The target is a bacterial CRM domain-containing protein.

Target sequence: MLDSKSRSFLTGLASTIPAGIHLGKQGPTEALAVQLATLLERHELVKLKFVDFKDDKKTIAADLSVATASELVRVIGNMAIFYKKNPDPDKRTIRLP

Starting nanobody, numbered sequentially: QVQLVESGGGSVQAGGSLRLSCAASGSVSNIFYMGWYRQAPGKQRELVAAILFPTLKNYADFVKGRFTISRDNAKNTVYLQMNSLKPEDTAVYYCKALVETSGGGGRLKDYWGQGTQVTVSS

Co-folded model of the target and the binder:
Amino acid sequence: MLDSKSRSFLTGLASTIPAGIHLGKQGPTEALAVQLATLLERHELVKLKFVDFKDDKKTIAADLSVATASELVRVIGNMAIFYKKNPDPDKRTIRLP
Amino acid sequence: QVQLVESGGGSVQAGGSLRLSCAASGSVSNIFYMGWYRQAPGKQRELVAAILFPTLKNYADFVKGRFTISRDNAKNTVYLQMNSLKPEDTAVYYCKALVETSGGGGRLKDYWGQGTQVTVSS
Repeated sequence: MLDSKSRSFLTGLASTIPAGIHLGKQGPTEALAVQLATLLERHELVKLKFVDFKDDKKTIAADLSVATASELVRVIGNMAIFYKKNPDPDKRTIRLP
Repeated sequence: QVQLVESGGGSVQAGGSLRLSCAASGSVSNIFYMGWYRQAPGKQRELVAAILFPTLKNYADFVKGRFTISRDNAKNTVYLQMNSLKPEDTAVYYCKALVETSGGGGRLKDYWGQGTQVTVSS
């Protein structure tokens, strides 16, 4: 589980990147969750934009983090920030403070 | 409007097996996710196993291959096969589902079952 210092650091990093994945009318499908997991494996930090289901984004983001075995860093506006360190230490790109 | 009905709980001796099931009924348009959580007295509710439909599964580390989550292809039902049960597995087990209700409308909600007691004795 991420401490508050790590959450602040990751939120700051995420503010400089575009959303890598959009959640639309079809909702949190397996295809979207697999895409999220793939992006997390490559980049460790992914921003998801809610194009639909904006009233339910915290619920959906929490369930997606469980399904992908990732950390939900924060939900800000219509964005959810996910983090998962690469299980291979040689492929890690983010150094937590 | 949506109900989750759990079954299969009960008492068993250590080393035994139980199969829990959770069926969603009511105004269900789509189910994206179902999972099992447990809560022992004085402890926080914790994930046991989850499935994001149809096949993406996640298990808590303490499961260690003893439990299997699966889905009935034709129904809004998931199962938790619990093998090699230990006294530490004693808890109330809750089903949770992420459901889109009938009529559309752009809402997804979590629903919880009432819980079913699992008791594992030495």

All structures and effects on binding are a prediction model's estimates, presumably sensible but never measured.

## Mutant 1

Phe32Val/Ala50Leu/Leu98Thr/Gly106Arg is predicted to bind far more weakly than the starting nanobody, which remains the baseline until a mutant outperforms it. In the baseline, Phe32 of CDR1 rests on the target's Gln26, Gly27 and Pro28, and Leu98 of CDR3 on its Asp63. Both shrink, while two marginal contacts gain bulk. Lost packing and crowding are plausible causes, but no reliable complex emerges.

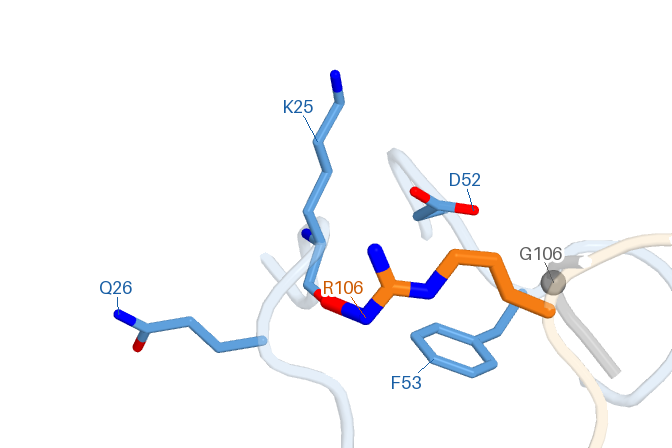
Gly106Arg near target Gln26, Asp52 and Phe53, with the old side chain gray, the new orange and target residues blue. These views use one predicted model apiece and draw its polar contacts as dashes; the text follows the consensus of the predictions, so the two can differ.

## Mutant 2

With Phe32Leu/Leu108Ser, predicted affinity falls sharply. Leu108 in CDR3 covers a hydrophobic patch formed by target Pro28, Phe53 and Ile60, and makes a backbone hydrogen bond to target Asp56. Small, polar serine probably leaves that patch bare, although the mutant's placement is uncertain and the Phe32 ring is also gone.

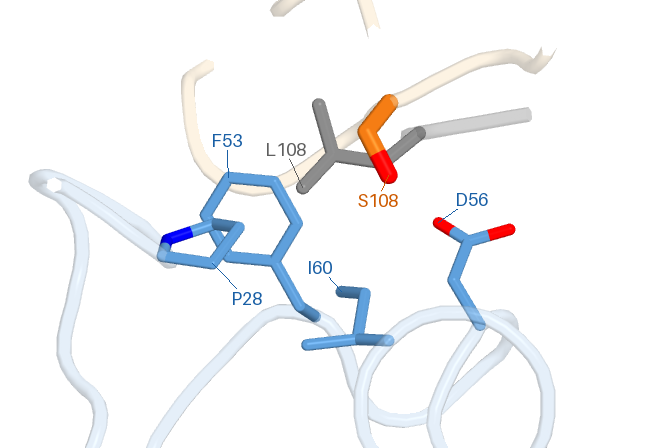
Leu108Ser among target Pro28, Phe53, Asp56 and Ile60.

## Mutant 3

Ala50Asn/Leu98Asn underperforms badly in silico. Ala50 in CDR2 only grazes target Val66, while binder Leu98 lies against target Asp63. Asparagine is costly to bury without hydrogen-bond partners, which may explain why the mutant finds no convincing fit.

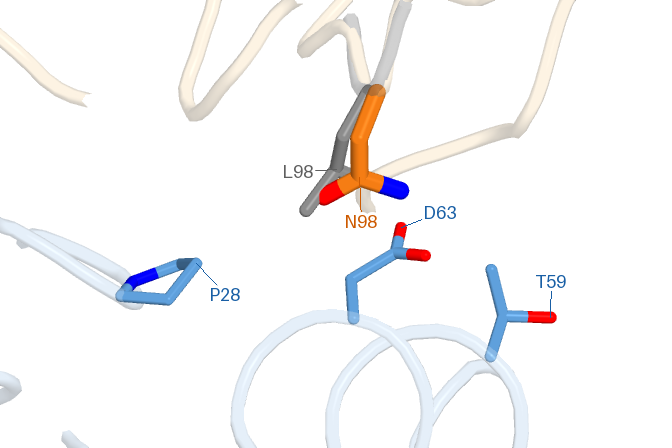
Leu98Asn overlaid on the baseline pose, near target Pro28, Thr59 and Asp63.

## Mutant 4

The modelled interaction gets much weaker with Phe32Ala/Thr55Ile/Asn58Thr/Leu108Asp. In the baseline's CDR2, Thr55 hydrogen-bonds to target Glu30, and Asn58 to the backbone of target Val66. The edits put these bonds at risk, remove a ring and bring a charge to the hydrophobic patch. Without a dependable structure, any of these could be responsible.

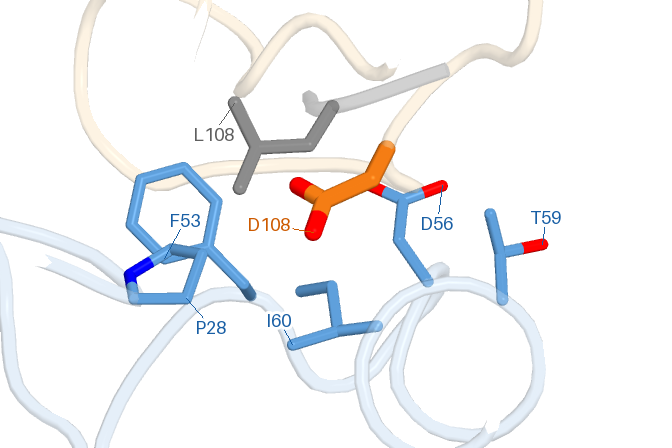
Leu108Asp overlaid on the baseline pose, near target Pro28, Phe53, Asp56 and Ile60.

## Mutant 5

Phe32Trp/Leu56Tyr/Leu98Lys/Leu108Ile lowers predicted affinity steeply. Leu56 in CDR2 originally touches target Ala67. Larger rings there and at binder position 32 may not fit, and lysine's possible attraction to target Asp63 does not rescue the combination, whose binding mode is unresolved.

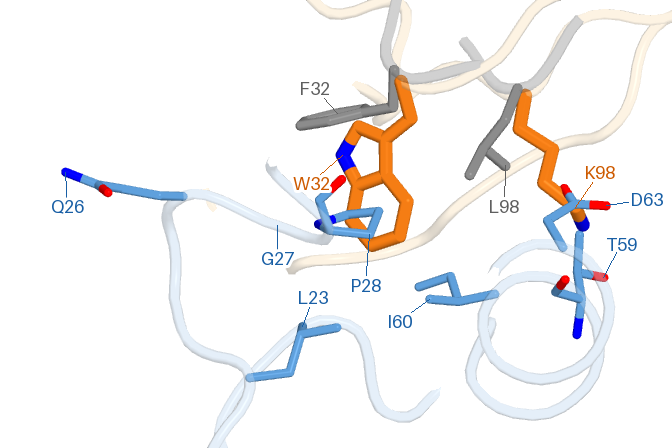
Phe32Trp/Leu98Lys overlaid on the baseline pose, near target Pro28, Ile60 and Asp63.

## Mutant 6

Leu52Met/Pro54Tyr/Leu108Glu/Asp110Leu is expected to bind much more weakly. Leu52 and Pro54 of CDR2 sit against target Glu30, with Leu52 also reaching target Ala33 and Ala67. Replacing binder Asp110 removes a like charge near target Asp63, but Glu108 would introduce another near target Asp56. The mutant cannot be placed well enough to check this.

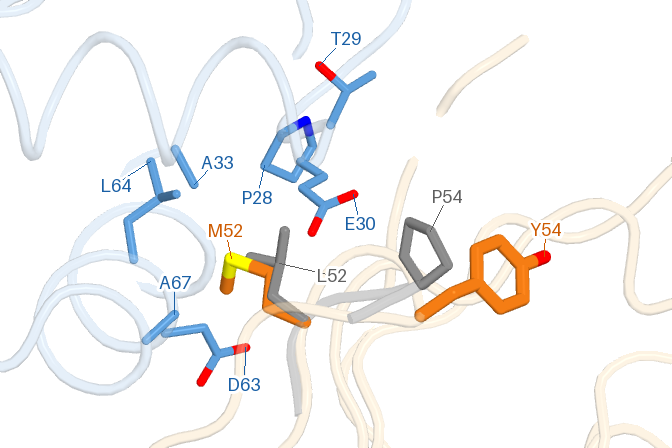
Leu52Met/Pro54Tyr overlaid on the baseline pose, near target Glu30, Ala33 and Ala67.

## Mutant 7

For Phe32Leu/Asn58Gly/Lys96His/Arg107Gly, predicted affinity falls far below the baseline. CDR3 originally forms salt bridges from Lys96 to target Asp63 and from Arg107 to target Asp56. Neither glycine nor a mostly neutral histidine replaces those charges, which perhaps contributes to the lack of a settled complex.

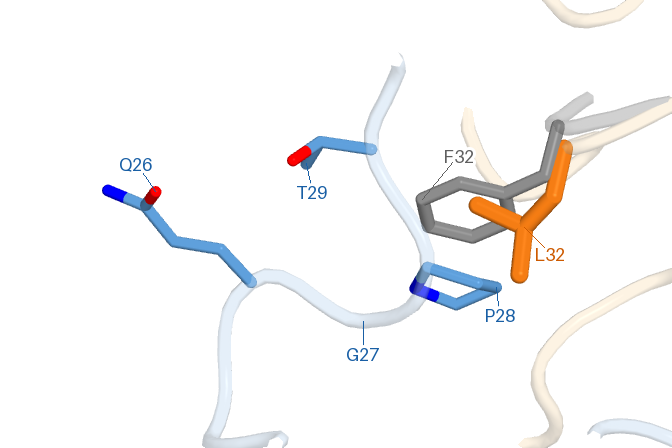
Phe32Leu overlaid on the baseline pose, beside target Gln26 to Thr29.

## Mutant 8

Phe32Tyr/Pro54Tyr/Lys96Arg/Leu108His greatly weakens the modelled interaction. Binder position 32 stays aromatic and 96 stays positive, but CDR2 loses a rigid proline, and histidine is more polar than the leucine covering target Ile60. These are only candidate causes, since the new geometry is unreliable.

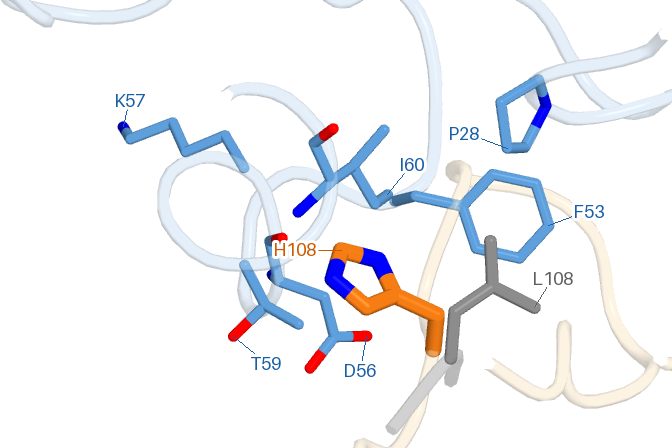
Leu108His overlaid on the baseline pose, near target Pro28, Phe53 and Ile60.

## Mutant 9

Tyr33Glu/Glu100Met underperforms by a wide margin in silico. Tyr33 in CDR1 leans on target Asp63 and Val66, whereas Glu100 in CDR3 merely brushes target Phe53. No clear arrangement is predicted, but Glu33 would plausibly sacrifice packing and repel Asp63.

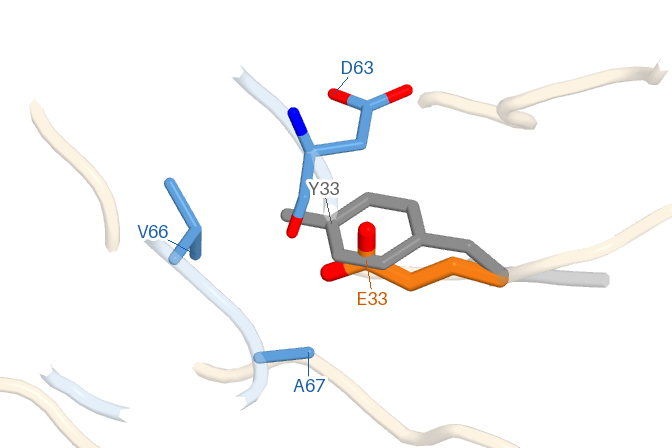
Tyr33Glu overlaid on the baseline pose, near target Asp63, Val66 and Ala67.

## Mutant 10

Phe32Ile/Arg107Lys is predicted to bind more weakly. Ile32 keeps contact with target Pro28 but loses Gln26 and Gly27. Lys107 forms a salt bridge with target Asp55, replacing arginine's bridge to Asp56 and its packing on both aspartates. Each edit preserves chemical class, so shape and reach seem to matter too.

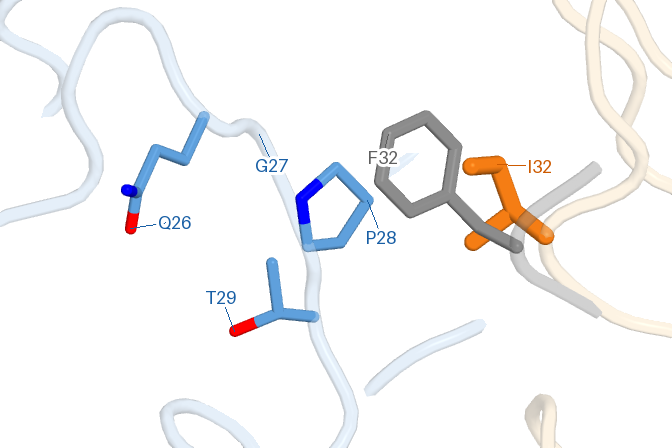
Phe32Ile beside target Gln26, Gly27, Pro28 and Thr29.

## Mutant 11

With Leu98Phe/Arg107Asn/Leu108Ile/Asp110Thr, the modelled interaction gets far weaker. These CDR3 edits remove the charge paired with target Asp56 and reshape the side chains lying on target Asp63 and Ile60. Staying hydrophobic at 98 and 108 is not enough here to yield a credible complex.

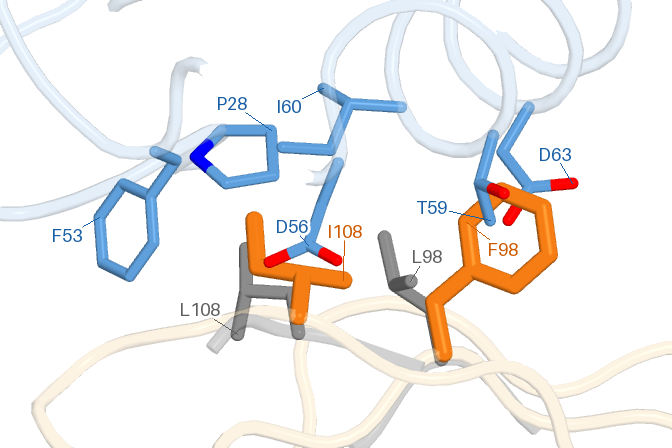
Leu98Phe/Leu108Ile overlaid on the baseline pose, near target Phe53, Ile60 and Asp63.

## Mutant 12

Tyr33Trp/Asn58Ile/Leu98Pro/Gly106Ala brings a large fall in predicted affinity. Isoleucine's side chain cannot reproduce the hydrogen bond from Asn58 to target Val66, and proline may distort the base of CDR3. Both explanations are tentative because the mutant's position on the target is undetermined.

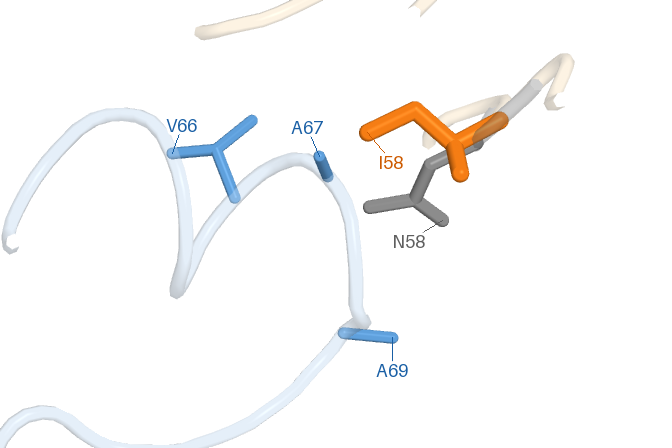
Asn58Ile overlaid on the baseline pose, near target Val66, Ala67 and Ala69.

## Mutant 13

Tyr33Phe/Pro54Glu/Leu56Tyr/Asp110Ser strongly underperforms in silico. Phe33 retains tyrosine's contacts, but Glu54 loses target Glu30, possibly through repulsion. Tyr56 shifts to target Ala37, giving up target Ala67 and a backbone hydrogen bond to Glu30, while Ser110 hardly reaches target Thr59. New contacts elsewhere, with target Thr29 and Asp55, apparently do not compensate.

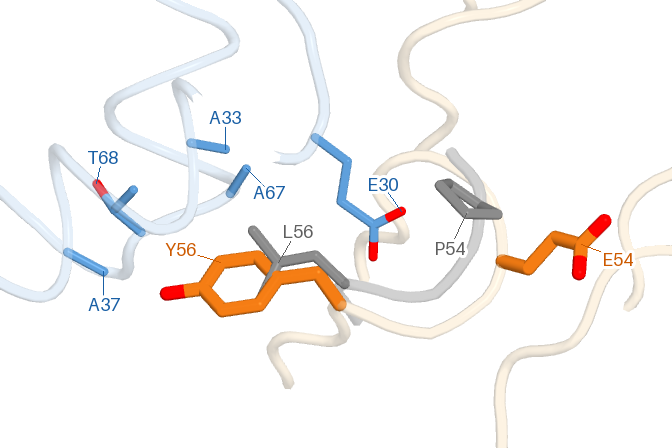
Pro54Glu/Leu56Tyr near target Glu30, Ala37 and Ala67.

## Mutant 14

Leu52Ile/Phe53Thr/Gly106Pro/Leu108Tyr is predicted to bind more tightly and becomes the baseline. Tyr108 keeps leucine's contacts with target Pro28, Phe53 and Ile60, and the backbone bond to Asp56. Its broad ring may suit this patch better than the smaller or more polar replacements tried earlier. Pro106 scarcely meets the target but could stiffen CDR3. In CDR2, Ile52 keeps the same partners, and Thr53 settles against target Glu30, which phenylalanine only skimmed.

Elsewhere, binder Phe32 gains target Ala33 and Leu64, and binder Leu98 gains target Ile60. This added hydrophobic packing may outweigh losing the Arg107 salt bridge to target Asp56 and the Asp110 contact with target Thr59. No single edit can be credited.

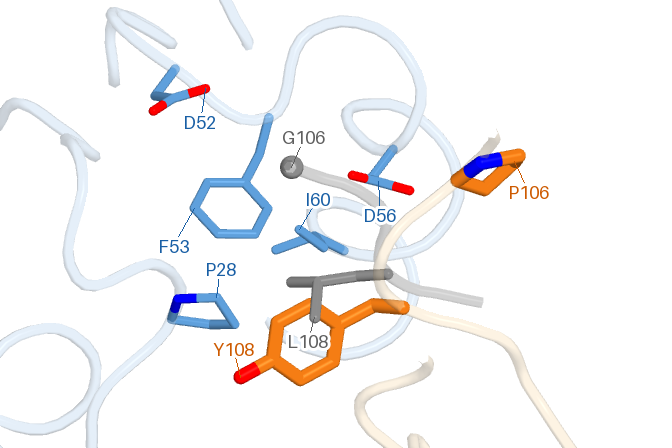
Gly106Pro/Leu108Tyr near target Pro28, Phe53, Asp56 and Ile60.

## Mutant 15

Adding Ile31Val/Leu56Val raises predicted affinity, and both edits join the baseline. Leu56, by now resting on target Ala33 and Val34, gives way to a valine that also reaches target Ala67 and Thr68. A compact, branched side chain seems to fit between these helices. Binder Asn58 gains target Ala67, and framework Asn73 hydrogen-bonds to target Glu30. Position 31 in CDR1 has no stable contact before or after, though it could act indirectly.

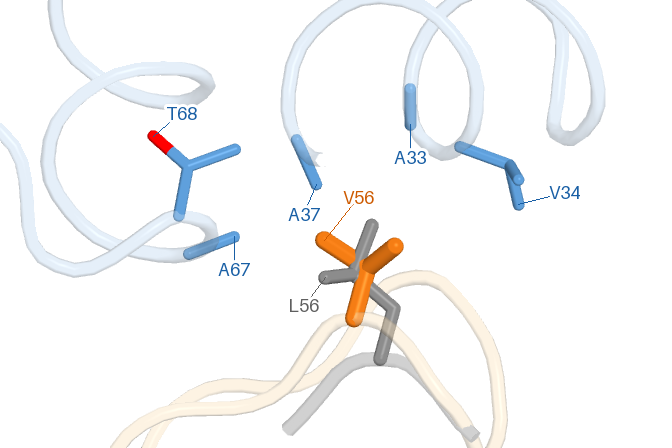
Leu56Val among target Ala33, Val34, Ala67 and Thr68.

## Mutant 16

Thr53Asn/Arg107Lys/Tyr108Lys/Asp110Tyr makes the modelled interaction much weaker and is dropped. In the current baseline, Arg107 pairs with target Asp52 and lies on target Phe53. Lysine lacks arginine's flat end group, and at 108 it would put a charge on the hydrophobic patch. No trustworthy complex is available to test either idea.

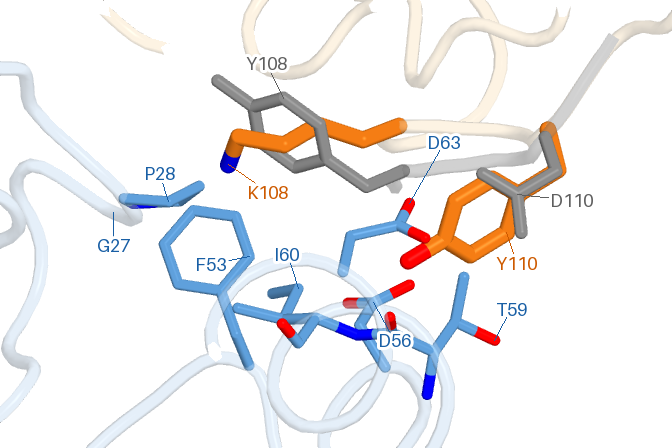
Tyr108Lys/Asp110Tyr overlaid on the baseline pose, near target Phe53, Ile60 and Asp63.

## Mutant 17

With Thr55Val/Asn58Asp, predicted affinity falls heavily, so the baseline stands. Binder position 55 loses only a glancing contact with target Val34. Asp58, however, leaves target Val66, Ala67 and Ala69 for Pro18 and the backbone of Ala19, suggesting a displaced binder. Aspartate's side chain cannot donate asparagine's hydrogen bond, a possible reason for the move.

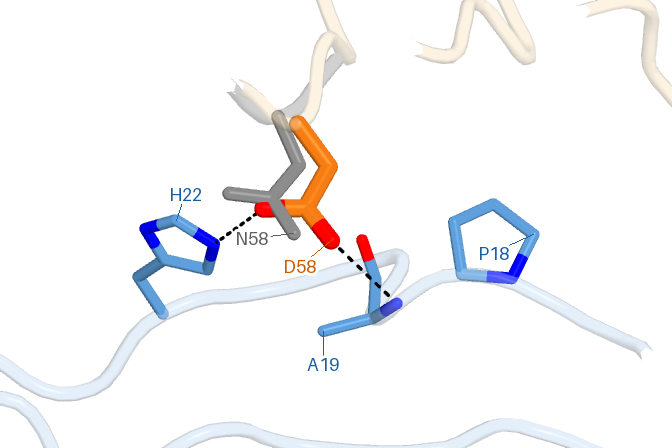
Asn58Asp near target Pro18, Ala19 and His22, with the baseline overlaid on the new pose.

## What the predictions favor

The best design is mutant 15, which carries Ile31Val/Leu52Ile/Phe53Thr/Leu56Val/Gly106Pro/Leu108Tyr and far outperforms the start in silico.

Final sequence: QVQLVESGGGSVQAGGSLRLSCAASGSVSNVFYMGWYRQAPGKQRELVAAIITPTVKNYADFVKGRFTISRDNAKNTVYLQMNSLKPEDTAVYYCKALVETSGGGPRYKDYWGQGTQVTVSS

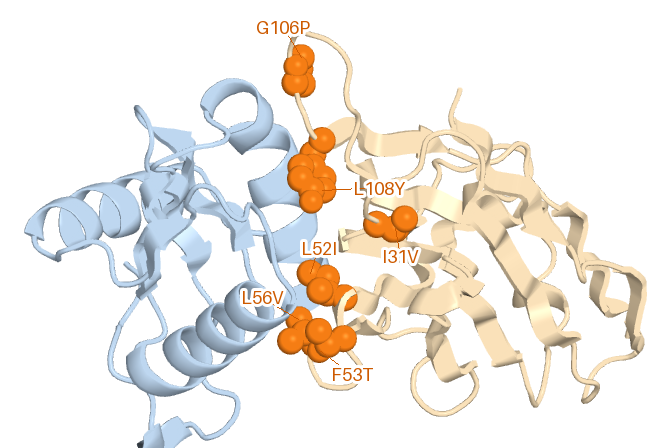
The final complex, with the target pale blue, the binder pale orange and side chains changed from the start as orange spheres.

The predictions favor broad hydrophobic coverage: Tyr108 on target Pro28, Phe53 and Ile60, Phe32 on target Pro28, Ala33 and Leu64, and Tyr33 on target Val66. Aliphatic side chains complete the surface, with Ile52 and Val56 against target Ala33 and Ala67, and Leu98 against target Ile60.

Around this packing, they favor a hydrogen-bond donor at binder position 58 for the target's Val66 backbone, polar Thr53 and Asn73 by target Glu30, and positive Lys96 and Arg107 facing the target's aspartates.

They disfavor small polar or charged residues at binder position 108, acids at 33, 54 or 58, tyrosine at 56, and replacing Phe32, Leu98 or Arg107. Because every mutant combines edits, these preferences for individual positions remain inferences.